The target is the ferrous iron transporter FeoA-like domain-containing protein from Bacillota.

Target sequence (residues unprefixed): MKLTDTNSGTQYLVEEIQLELATKRRLESLGMTEGSKIYVMRKKRNGAVIIKIRGTRFALGREIVSGIQVRERTEKRDLT

Starting antibody Fv (heavy chain H:, light chain L:, each numbered sequentially): VH: QITLKESGPTLVKPTQTLTLTCTVSGFDLTEIDVHWIRQPPGKALEWLGVILVIGITAYNAAFMSRLTITKDNSKNQVVLTMNNMDPVDTATYYCARSLGGTLYFDYWGQGTLVTVSS VL: DIQMTQSPSSLSASVGDRVTITCKASQDIYSKLAWYQQKPGKAPKLLIYDAYSRFTGVPDRFSGSGYGTDFTFTISSLQPEDIATYFCQQAGRLPLTFGQGTKLEIK

This is the structural model for those sequences.
Amino acid sequence: MKLTDTNSGTQYLVEEIQLELATKRRLESLGMTEGSKIYVMRKKRNGAVIIKIRGTRFALGREIVSGIQVRERTEKRDLT
Amino acid sequence: QITLKESGPTLVKPTQTLTLTCTVSGFDLTEIDVHWIRQPPGKALEWLGVILVIGITAYNAAFMSRLTITKDNSKNQVVLTMNNMDPVDTATYYCARSLGGTLYFDYWGQGTLVTVSS
Amino acid sequence: DIQMTQSPSSLSASVGDRVTITCKASQDIYSKLAWYQQKPGKAPKLLIYDAYSRFTGVPDRFSGSGYGTDFTFTISSLQPEDIATYFCQQAGRLPLTFGQGTKLEIK
């Protein structure tokens, strides 16, 4: 599923980053890679998403969010 | 040449919101990532957050939701907003650039000391 | 968060001496480490990045080595202008974290 289709308060795994190579490399340098565990903190109606990766909060615009594929996790985790 | 310069208030009261502006010259904000870093007196540097060329922001969780970083490319300015200031937030605040794809700070502003006291 | 432990906390040496400072990361950061020089009242200056690489304009007497968790910064022949605080910074994982610094003095 795309990151746009996720639910707030739920944890996901990054399956694929379908963005321009330069943008993908920048996200990777910040710790967002394929297989990364992400927590969706908040979704805005304009399509922006606030996520958390290992304690770092990211604010992603609609265009970025639409290019990220994730899959649902069934394991519960601390989501604060 | 490439310069960054921090500006804003040097004294704020507890609970107030700090707003600092980083003015950049000698290059275009559409080409660089800009970070905010602070140094409490006599202590280690603390990374606050970053705004990327593409507008994505990332923030150190130690500051919770107190931080917001925005930019205006037409003014070559990056703005840090930090809510609910406390005396422990007294520090020299720097803006610094990293080249795309790296997290090393090759250019720093001169820094601005912000004192938080009643 | 990755903790950076730097030693020694202070160091006194003579002009011409070889100076060595170490940094230890609490987790593997591969080669993602930088060294900075900071003089009183000034912003830090980048000396070494990617553990080994000298930044542009940095004199040859400054060098870095290490991989994984244990890193070393060396000044091969100390000069009077090298009086400063030196610190490391890990770039392997957010949040970026810094060593506490080593204050270097000339005897």
């Amino acid at each position: 599923m795309k990151l746009t289709d996720t639910n707030s308060g739920t944890q996901y795994l990054v399956e694929e980053i379908q963005l321009e190579l330069a943008t993908k490399r920048r996200l990777e340098s910040l710790g967002m890679t394929e297989g990364s565990k992400i927590y969706v903190m908040r979704k805005k109606r304009n399509g922006a998403v606030i996520i958390k990766i290992r304690g770092t909060r990211f604010a992603l615009g609609r265009e970025i969010v639409s290019g990220i594929q994730v899959r649902e996790r069934t394991e519960k985790r601390d989501l604060t | 040449q490439i310069t960054l310069k921090e500006s804003g208030p040097t004294l704020v009261k507890p609970t107030q919101t700090l707003t600092l502006t980083c003015t950049v010259s000698g290059f275009d904000l559409t080409e660089i990532d800009v970070h905010w870093i602070r140094q409490p007196p006599g202590k280690a540097l603390e990374w606050l957050g970053v705004i990327l060329v593409i507008g994505i922001t990332a923030y150190n969780a130690a500051f919770m939701s107190r931080l917001t970083i925005t930019k205006d490319n037409s003014k070559n300015q990056v703005v840090l907003t930090m809510n609910n200031m406390d005396p422990v937030d007294t520090a020299t605040y720097y803006c610094a650039r990293s080249l795309g794809g790296t997290l090393y700070f090759d250019y720093w502003g001169q820094g601005t000391l912000v004192t938080v006291s009643s | 968060d990755i903790q950076m432990t730097q030693s020694p906390s202070s160091l006194s040496a003579s002009v011409g001496d070889r100076v060595t400072i170490t940094c230890k990361a609490s987790q593997d950061i591969y080669s993602k480490l930088a060294w900075y020089q900071q003089k009183p009242g000034k912003a830090p200056k980048l000396l070494i990045y990617d553990a080994y690489s000298r930044f542009t304009g940095v004199p040859d007497r400054f060098s870095g080595s290490g991989y994984g968790t244990d890193f070393t910064f060396t000044i091969s022949s100390l000069q009077p202008e090298d009086i400063a605080t030196y610190f490391c910074q890990q770039a392997g994982r957010l949040p970026l974290t810094f060593g506490q610094g080593t204050k270097l003095e000339i005897k």

All structures and outcomes here come from computational prediction of the binding interface rather than from measurement.

Trial 1. H:Asp33, in CDR-H1, forms a salt bridge with the target's Arg26. Is H:Asp33→Tyr bad news for binding?

Prediction: Yes, very bad news. The variant cannot be placed reliably on the target. Probably the bulky, neutral tyrosine is no substitute for a carboxylate beside the positive arginine. The starting sequence remains the working design.

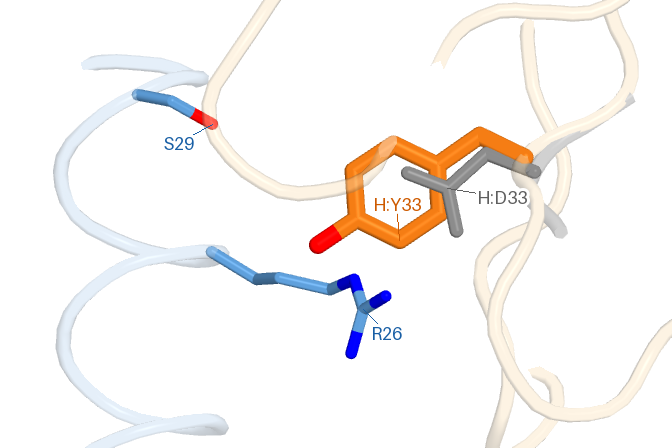
H:Asp33→Tyr laid onto the starting pose near Arg26 and Ser29, with the old side chain gray, the new one orange and target residues blue. Each close-up shows one of several predicted models, with close polar atoms joined by dashes; a bond that most other predictions lack is treated as absent in the text.

Trial 2. H:Thr57, in CDR-H2, shares a backbone hydrogen bond with Ala59 on a target strand. How is binding affected by H:Thr57→Ile?

Prediction: Positively. The backbone bond persists while contacts shift elsewhere: H:Leu52 meets Arg26, H:Ala61 bonds to the Gly55 backbone and touches Thr56, and H:Ile54 leaves Thr23. A nonpolar side chain may help seat the loop, though its own contacts do not explain the gain. The mutation joins the working design.

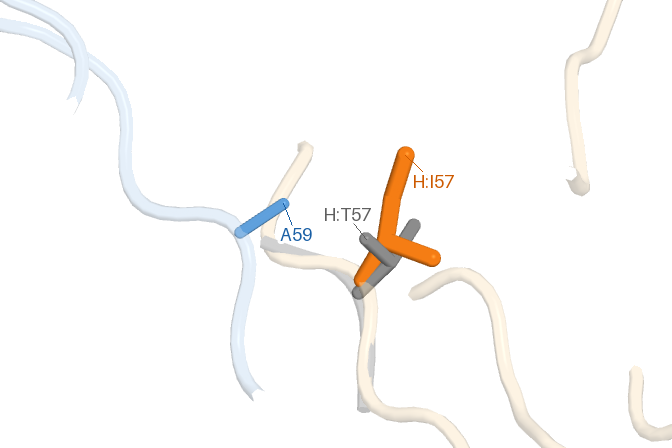
H:Thr57→Ile beside the target's Ala59.

Trial 3. H:Ile56, in CDR-H2, nestles against Leu27, Leu60 and Ile64. Does H:Ile56→Arg weaken the interaction with the target?

Prediction: Yes, it weakens it severely, and no dependable bound arrangement emerges. The likely cost is burying a charge among hydrophobic side chains that cannot compensate for the water it loses. Isoleucine stays.

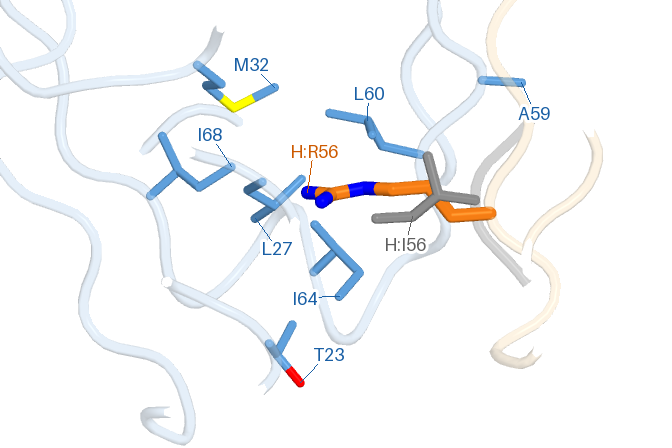
H:Ile56→Arg superimposed on the working design's pose, with target residues including Leu27, Leu60 and Ile64.

Trial 4. H:Gly55, in CDR-H2, has no lasting contact with the target. Would the H:Gly55→Pro variant outcompete the working design?

Prediction: Yes, plausibly by a wide margin. Proline rests against Ile64 and makes a backbone hydrogen bond with Gly61, while H:Leu52 loses touch with Leu30. The ring probably helps by supplying nonpolar surface and restraining a flexible loop. The mutation is carried forward.

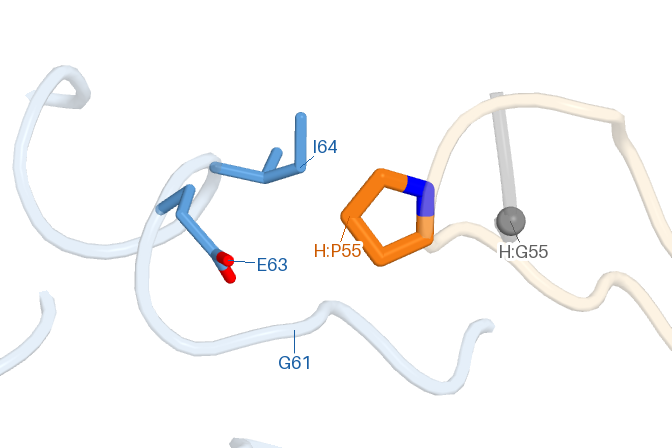
H:Gly55→Pro with the target's Gly61, Glu63 and Ile64.

Trial 5. H:Ser98, in CDR-H3, does not consistently touch the target. Does H:Ser98→Glu spell bad news for binding?

Prediction: No, it is good news. Glutamate forms a salt bridge with Arg26, and H:Gly101 gains a backbone hydrogen bond to the same residue. Arginine's broad guanidinium group can serve several partners, so a second acid likely complements H:Asp33. The working design takes on this mutation.

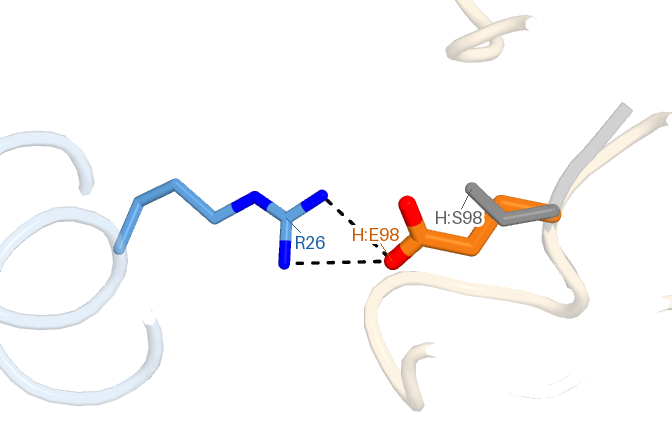
H:Ser98→Glu beside the target's Arg26.

Trial 6. H:Gly101, in CDR-H3, now has that backbone hydrogen bond to Arg26. What does H:Gly101→Thr do to binding?

Prediction: Very little. Threonine keeps the bond and also leans against Arg26. The backbone interaction seems to be what matters, with the extra contact adding little. Glycine is retained.

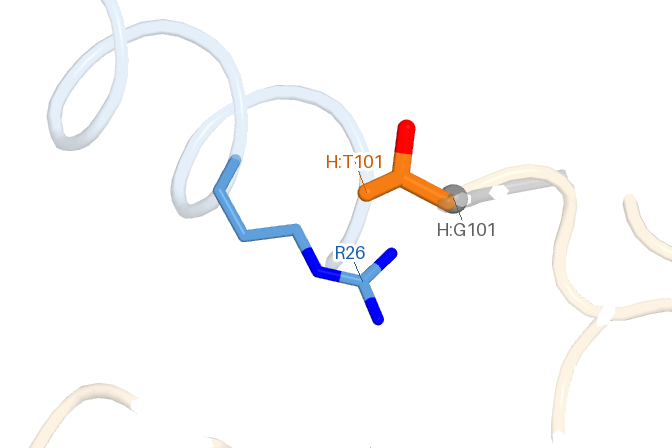
H:Gly101→Thr next to the target's Arg26.

Trial 7. H:Ile57 pairs its backbone with that of Ala59. Does H:Ile57→Leu loosen the antibody's hold on the target?

Prediction: No, the interaction is essentially unaffected. Leucine preserves the hydrogen bond and adds packing against Ala59. The two isomers are similarly hydrophobic, and the position of the branch appears unimportant. The working design keeps isoleucine.

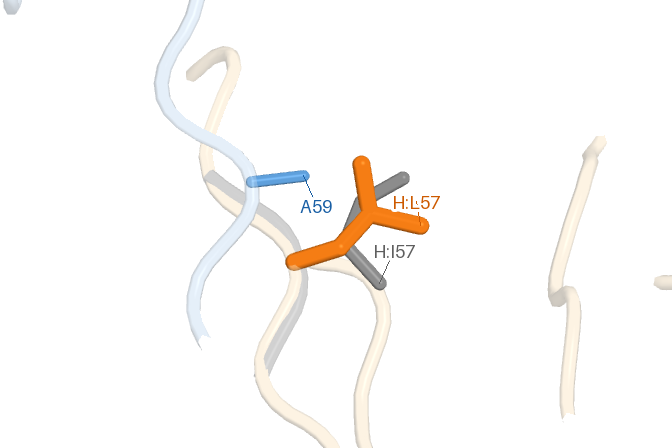
H:Ile57→Leu alongside the target's Ala59.

Trial 8. With H:Pro55 and H:Glu98 in place, H:Ile56 still lies against Leu27, Leu60 and Ile64. Would H:Ile56→Arg now outcompete the working design?

Prediction: No, plausibly it would lose badly. Again the complex cannot be modelled with confidence. Gains elsewhere apparently cannot offset a charge in this hydrophobic patch, and the mutation is dropped.

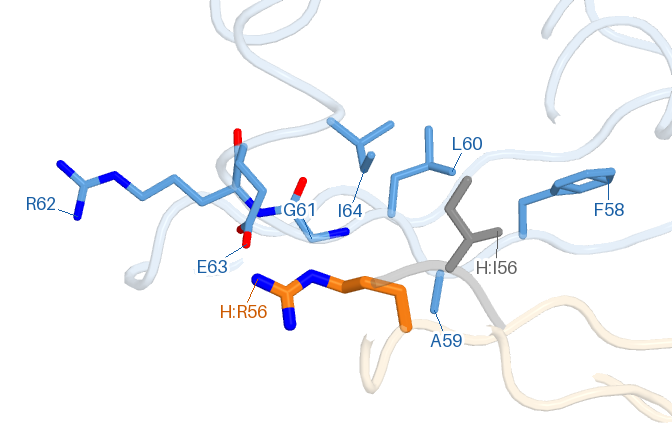
H:Ile56→Arg laid onto the working design's pose, beside the target stretch from Phe58 to Ile64.

Trial 9. H:Ile57 meets the target only through its backbone bond with Ala59. How does binding respond to H:Ile57→Val?

Prediction: It hardly changes. The smaller valine makes the same bond. Since isoleucine, leucine and valine fare alike, and threonine fell short of isoleucine, nonpolar character probably counts for more than exact shape. Isoleucine remains.

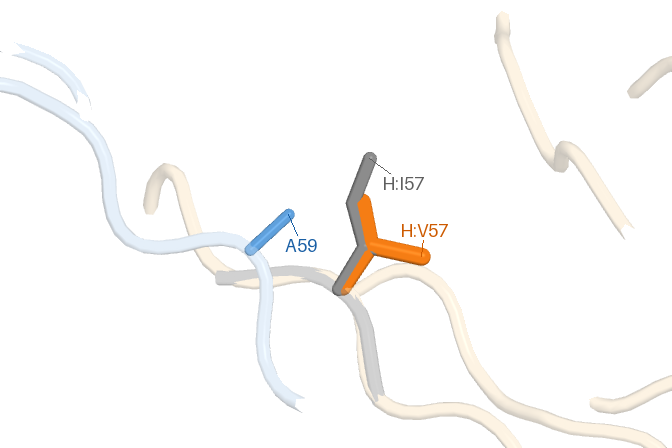
H:Ile57→Val with the target's Ala59.

Trial 10. H:Tyr59, in CDR-H2, lies against Arg57, and their backbones share a hydrogen bond. Does H:Tyr59→Asp weaken the interaction?

Prediction: No, it stays about the same. Aspartate keeps both contacts and adds a salt bridge with Arg57. Elsewhere, H:Trp47 reaches Thr56 and H:Leu52 parts from Arg26. The new charge pair may only repay the cost of shedding water and losing the ring. Tyrosine is kept.

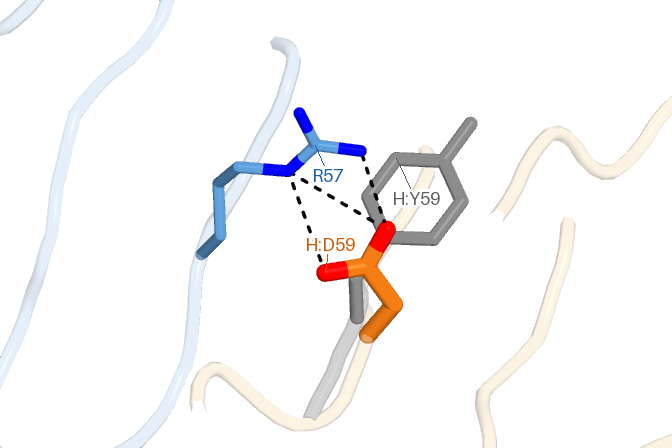
H:Tyr59→Asp beside the target's Arg57.

Trial 11. H:Ala58, in CDR-H2, sits against the target's Phe58. Would the H:Ala58→Asp variant beat the working design in a contest for the target?

Prediction: No, it would likely lose by a long way. No trustworthy binding geometry is found. A larger, charged group presumably fits poorly against the phenyl ring and may disrupt the backbone bonds on either side. Alanine stays.

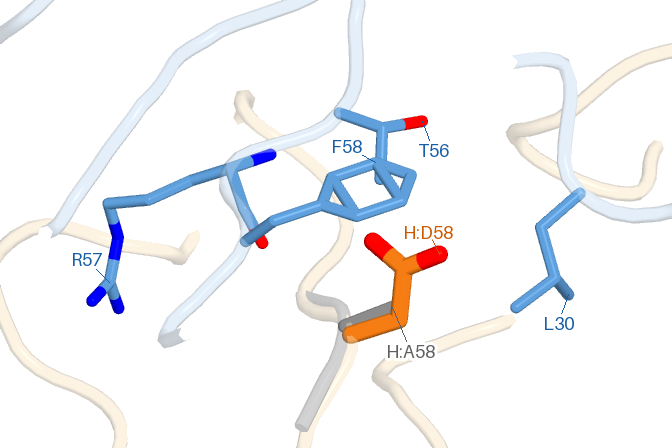
H:Ala58→Asp overlaid on the working design's pose, near Leu30, Thr56, Arg57 and Phe58.

Trial 12. H:Tyr59 engages Arg57 through both packing and backbone pairing. Is H:Tyr59→Glu bad news for binding?

Prediction: No, neither good nor bad. Glutamate retains the backbone bond and exchanges the packing for a salt bridge. H:Trp47 gains contact with Thr56, but H:Leu52 leaves Arg26, H:Ala61 leaves Thr56, and H:Met64 loses a backbone hydrogen bond to Arg57. Gains and losses seem to cancel, and the working design is unchanged.

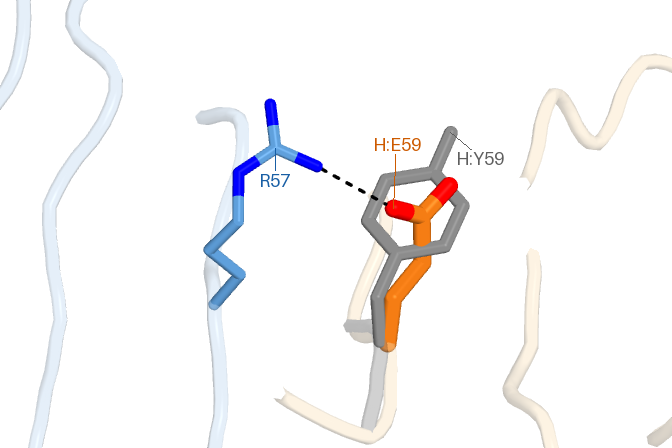
H:Tyr59→Glu next to the target's Arg57.

Trial 13. H:Pro55 now touches Gly61, Glu63 and Ile64, and bonds to the Gly61 backbone. How is binding affected by the reversal H:Pro55→Gly?

Prediction: Negatively. Glycine keeps the hydrogen bond but gives up all the packing. This suggests that proline's advantage lies in its ring, through contact, rigidity or both. Proline is retained.

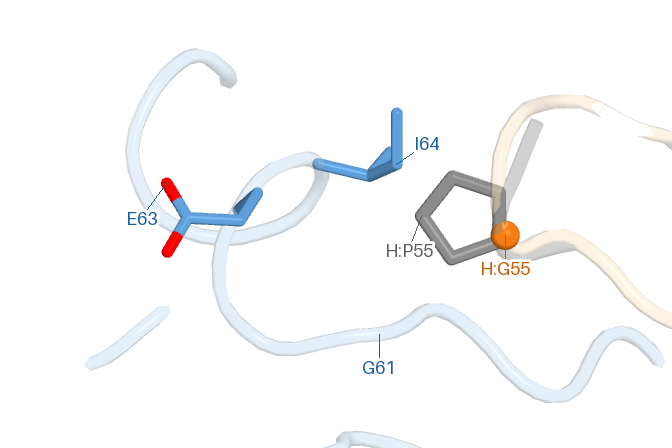
H:Pro55→Gly near the target's Gly61, Glu63 and Ile64.

Trial 14. H:Tyr59 rests on Arg57 and bonds to its backbone. Does removing the hydroxyl, through H:Tyr59→Phe, weaken the interaction?

Prediction: No, it is practically unchanged. Phenylalanine reproduces both contacts, so the hydroxyl looks dispensable. Every residue tried here keeps the backbone bond, which may explain the position's tolerance. Tyrosine stays in the working design.

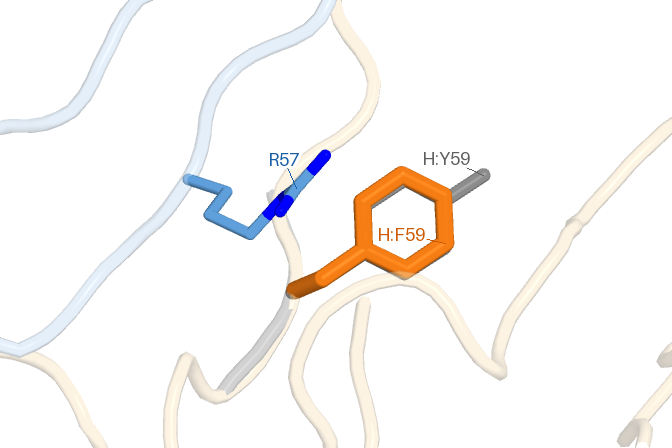
H:Tyr59→Phe with the target's Arg57.

Trial 15. H:Ile56 occupies the hydrophobic patch formed by Leu27, Leu60 and Ile64. Would the H:Ile56→Trp variant outcompete the working design?

Prediction: No, plausibly it would lose heavily. Tryptophan touches the same residues plus Leu30, Met32 and Phe58, while H:Ile54 shifts from Arg26 to Ile64. More contact need not mean better fit: the large indole may crowd the patch and displace the loop. The mutation is discarded.

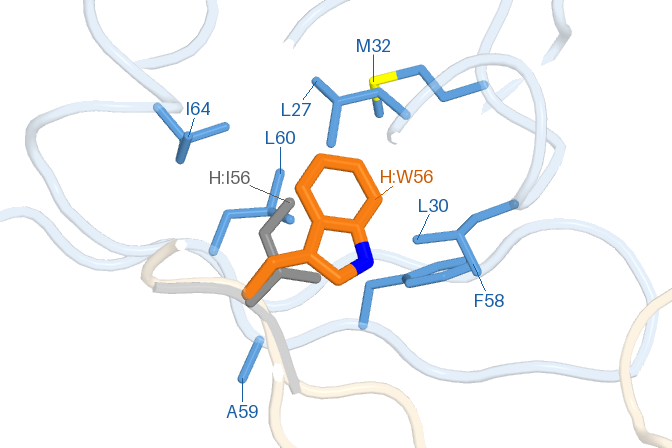
H:Ile56→Trp among target residues including Leu27, Leu30, Met32, Phe58, Leu60 and Ile64.

Trial 16. H:Glu98 holds a salt bridge with Arg26. Would H:Glu98→Trp be bad news for binding?

Prediction: Yes, it is bad news. The salt bridge disappears, and tryptophan settles against Leu30. That nonpolar contact apparently cannot replace the charge pair, consistent with glutamate also outperforming serine. Glutamate stays.

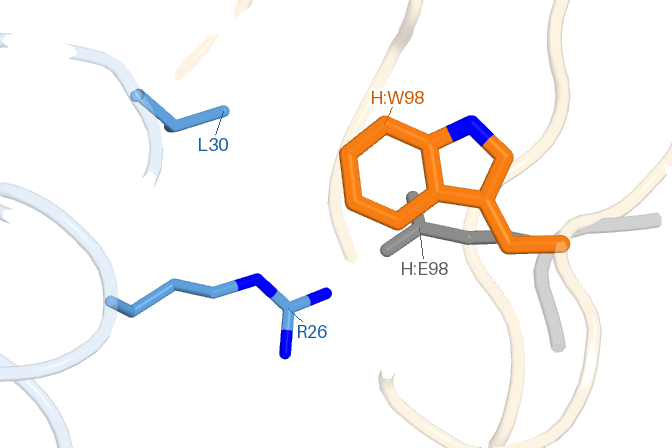
H:Glu98→Trp with the target's Arg26 and Leu30.

The best design overall carries H:Gly55→Pro + H:Thr57→Ile + H:Ser98→Glu and is predicted to bind far better than the start, with a confidently modelled interface.

Its sequence: VH: QITLKESGPTLVKPTQTLTLTCTVSGFDLTEIDVHWIRQPPGKALEWLGVILVIPIIAYNAAFMSRLTITKDNSKNQVVLTMNNMDPVDTATYYCARELGGTLYFDYWGQGTLVTVSS VL: DIQMTQSPSSLSASVGDRVTITCKASQDIYSKLAWYQQKPGKAPKLLIYDAYSRFTGVPDRFSGSGYGTDFTFTISSLQPEDIATYFCQQAGRLPLTFGQGTKLEIK

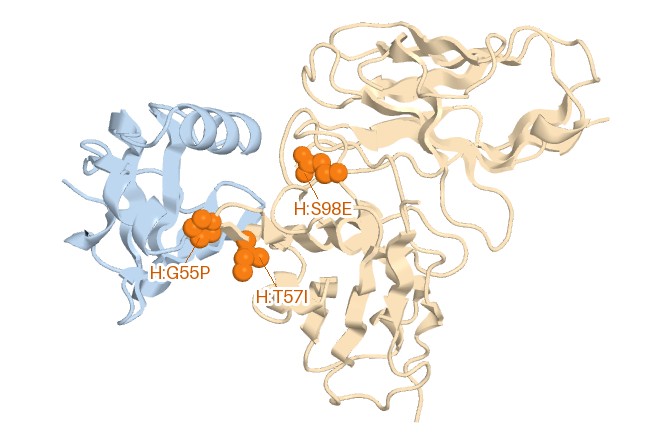
The whole final complex, with the target pale blue, the antibody pale orange and the side chains that differ from the start as orange spheres.

The predictions favor a binder that meets the target's helical Arg26 with acidic side chains, here H:Asp33 and H:Glu98, supported by a backbone bond from H:Gly101. They also favor CDR-H2 running along the target strand, with H:Pro55, H:Ile57 and H:Tyr59 bonding to the backbones of Gly61, Ala59 and Arg57. Within that stretch, the preferred side chains are proline at H:55, a medium aliphatic one at H:56 against Leu27, Leu60 and Ile64, and a small nonpolar one at H:58 against Phe58. The light chain adds contacts, such as L:Leu94 with Leu30, Thr56 and Phe58, but its preferences are untested.

There is latitude where the backbone seems to do the work: H:57 accepts isoleucine, leucine or valine, H:59 aromatic or acidic residues, and H:101 glycine or threonine. The predictions argue against trading either acid at Arg26 for an aromatic residue, putting charge at H:56 or H:58, enlarging H:56 to tryptophan, or returning H:55 to glycine.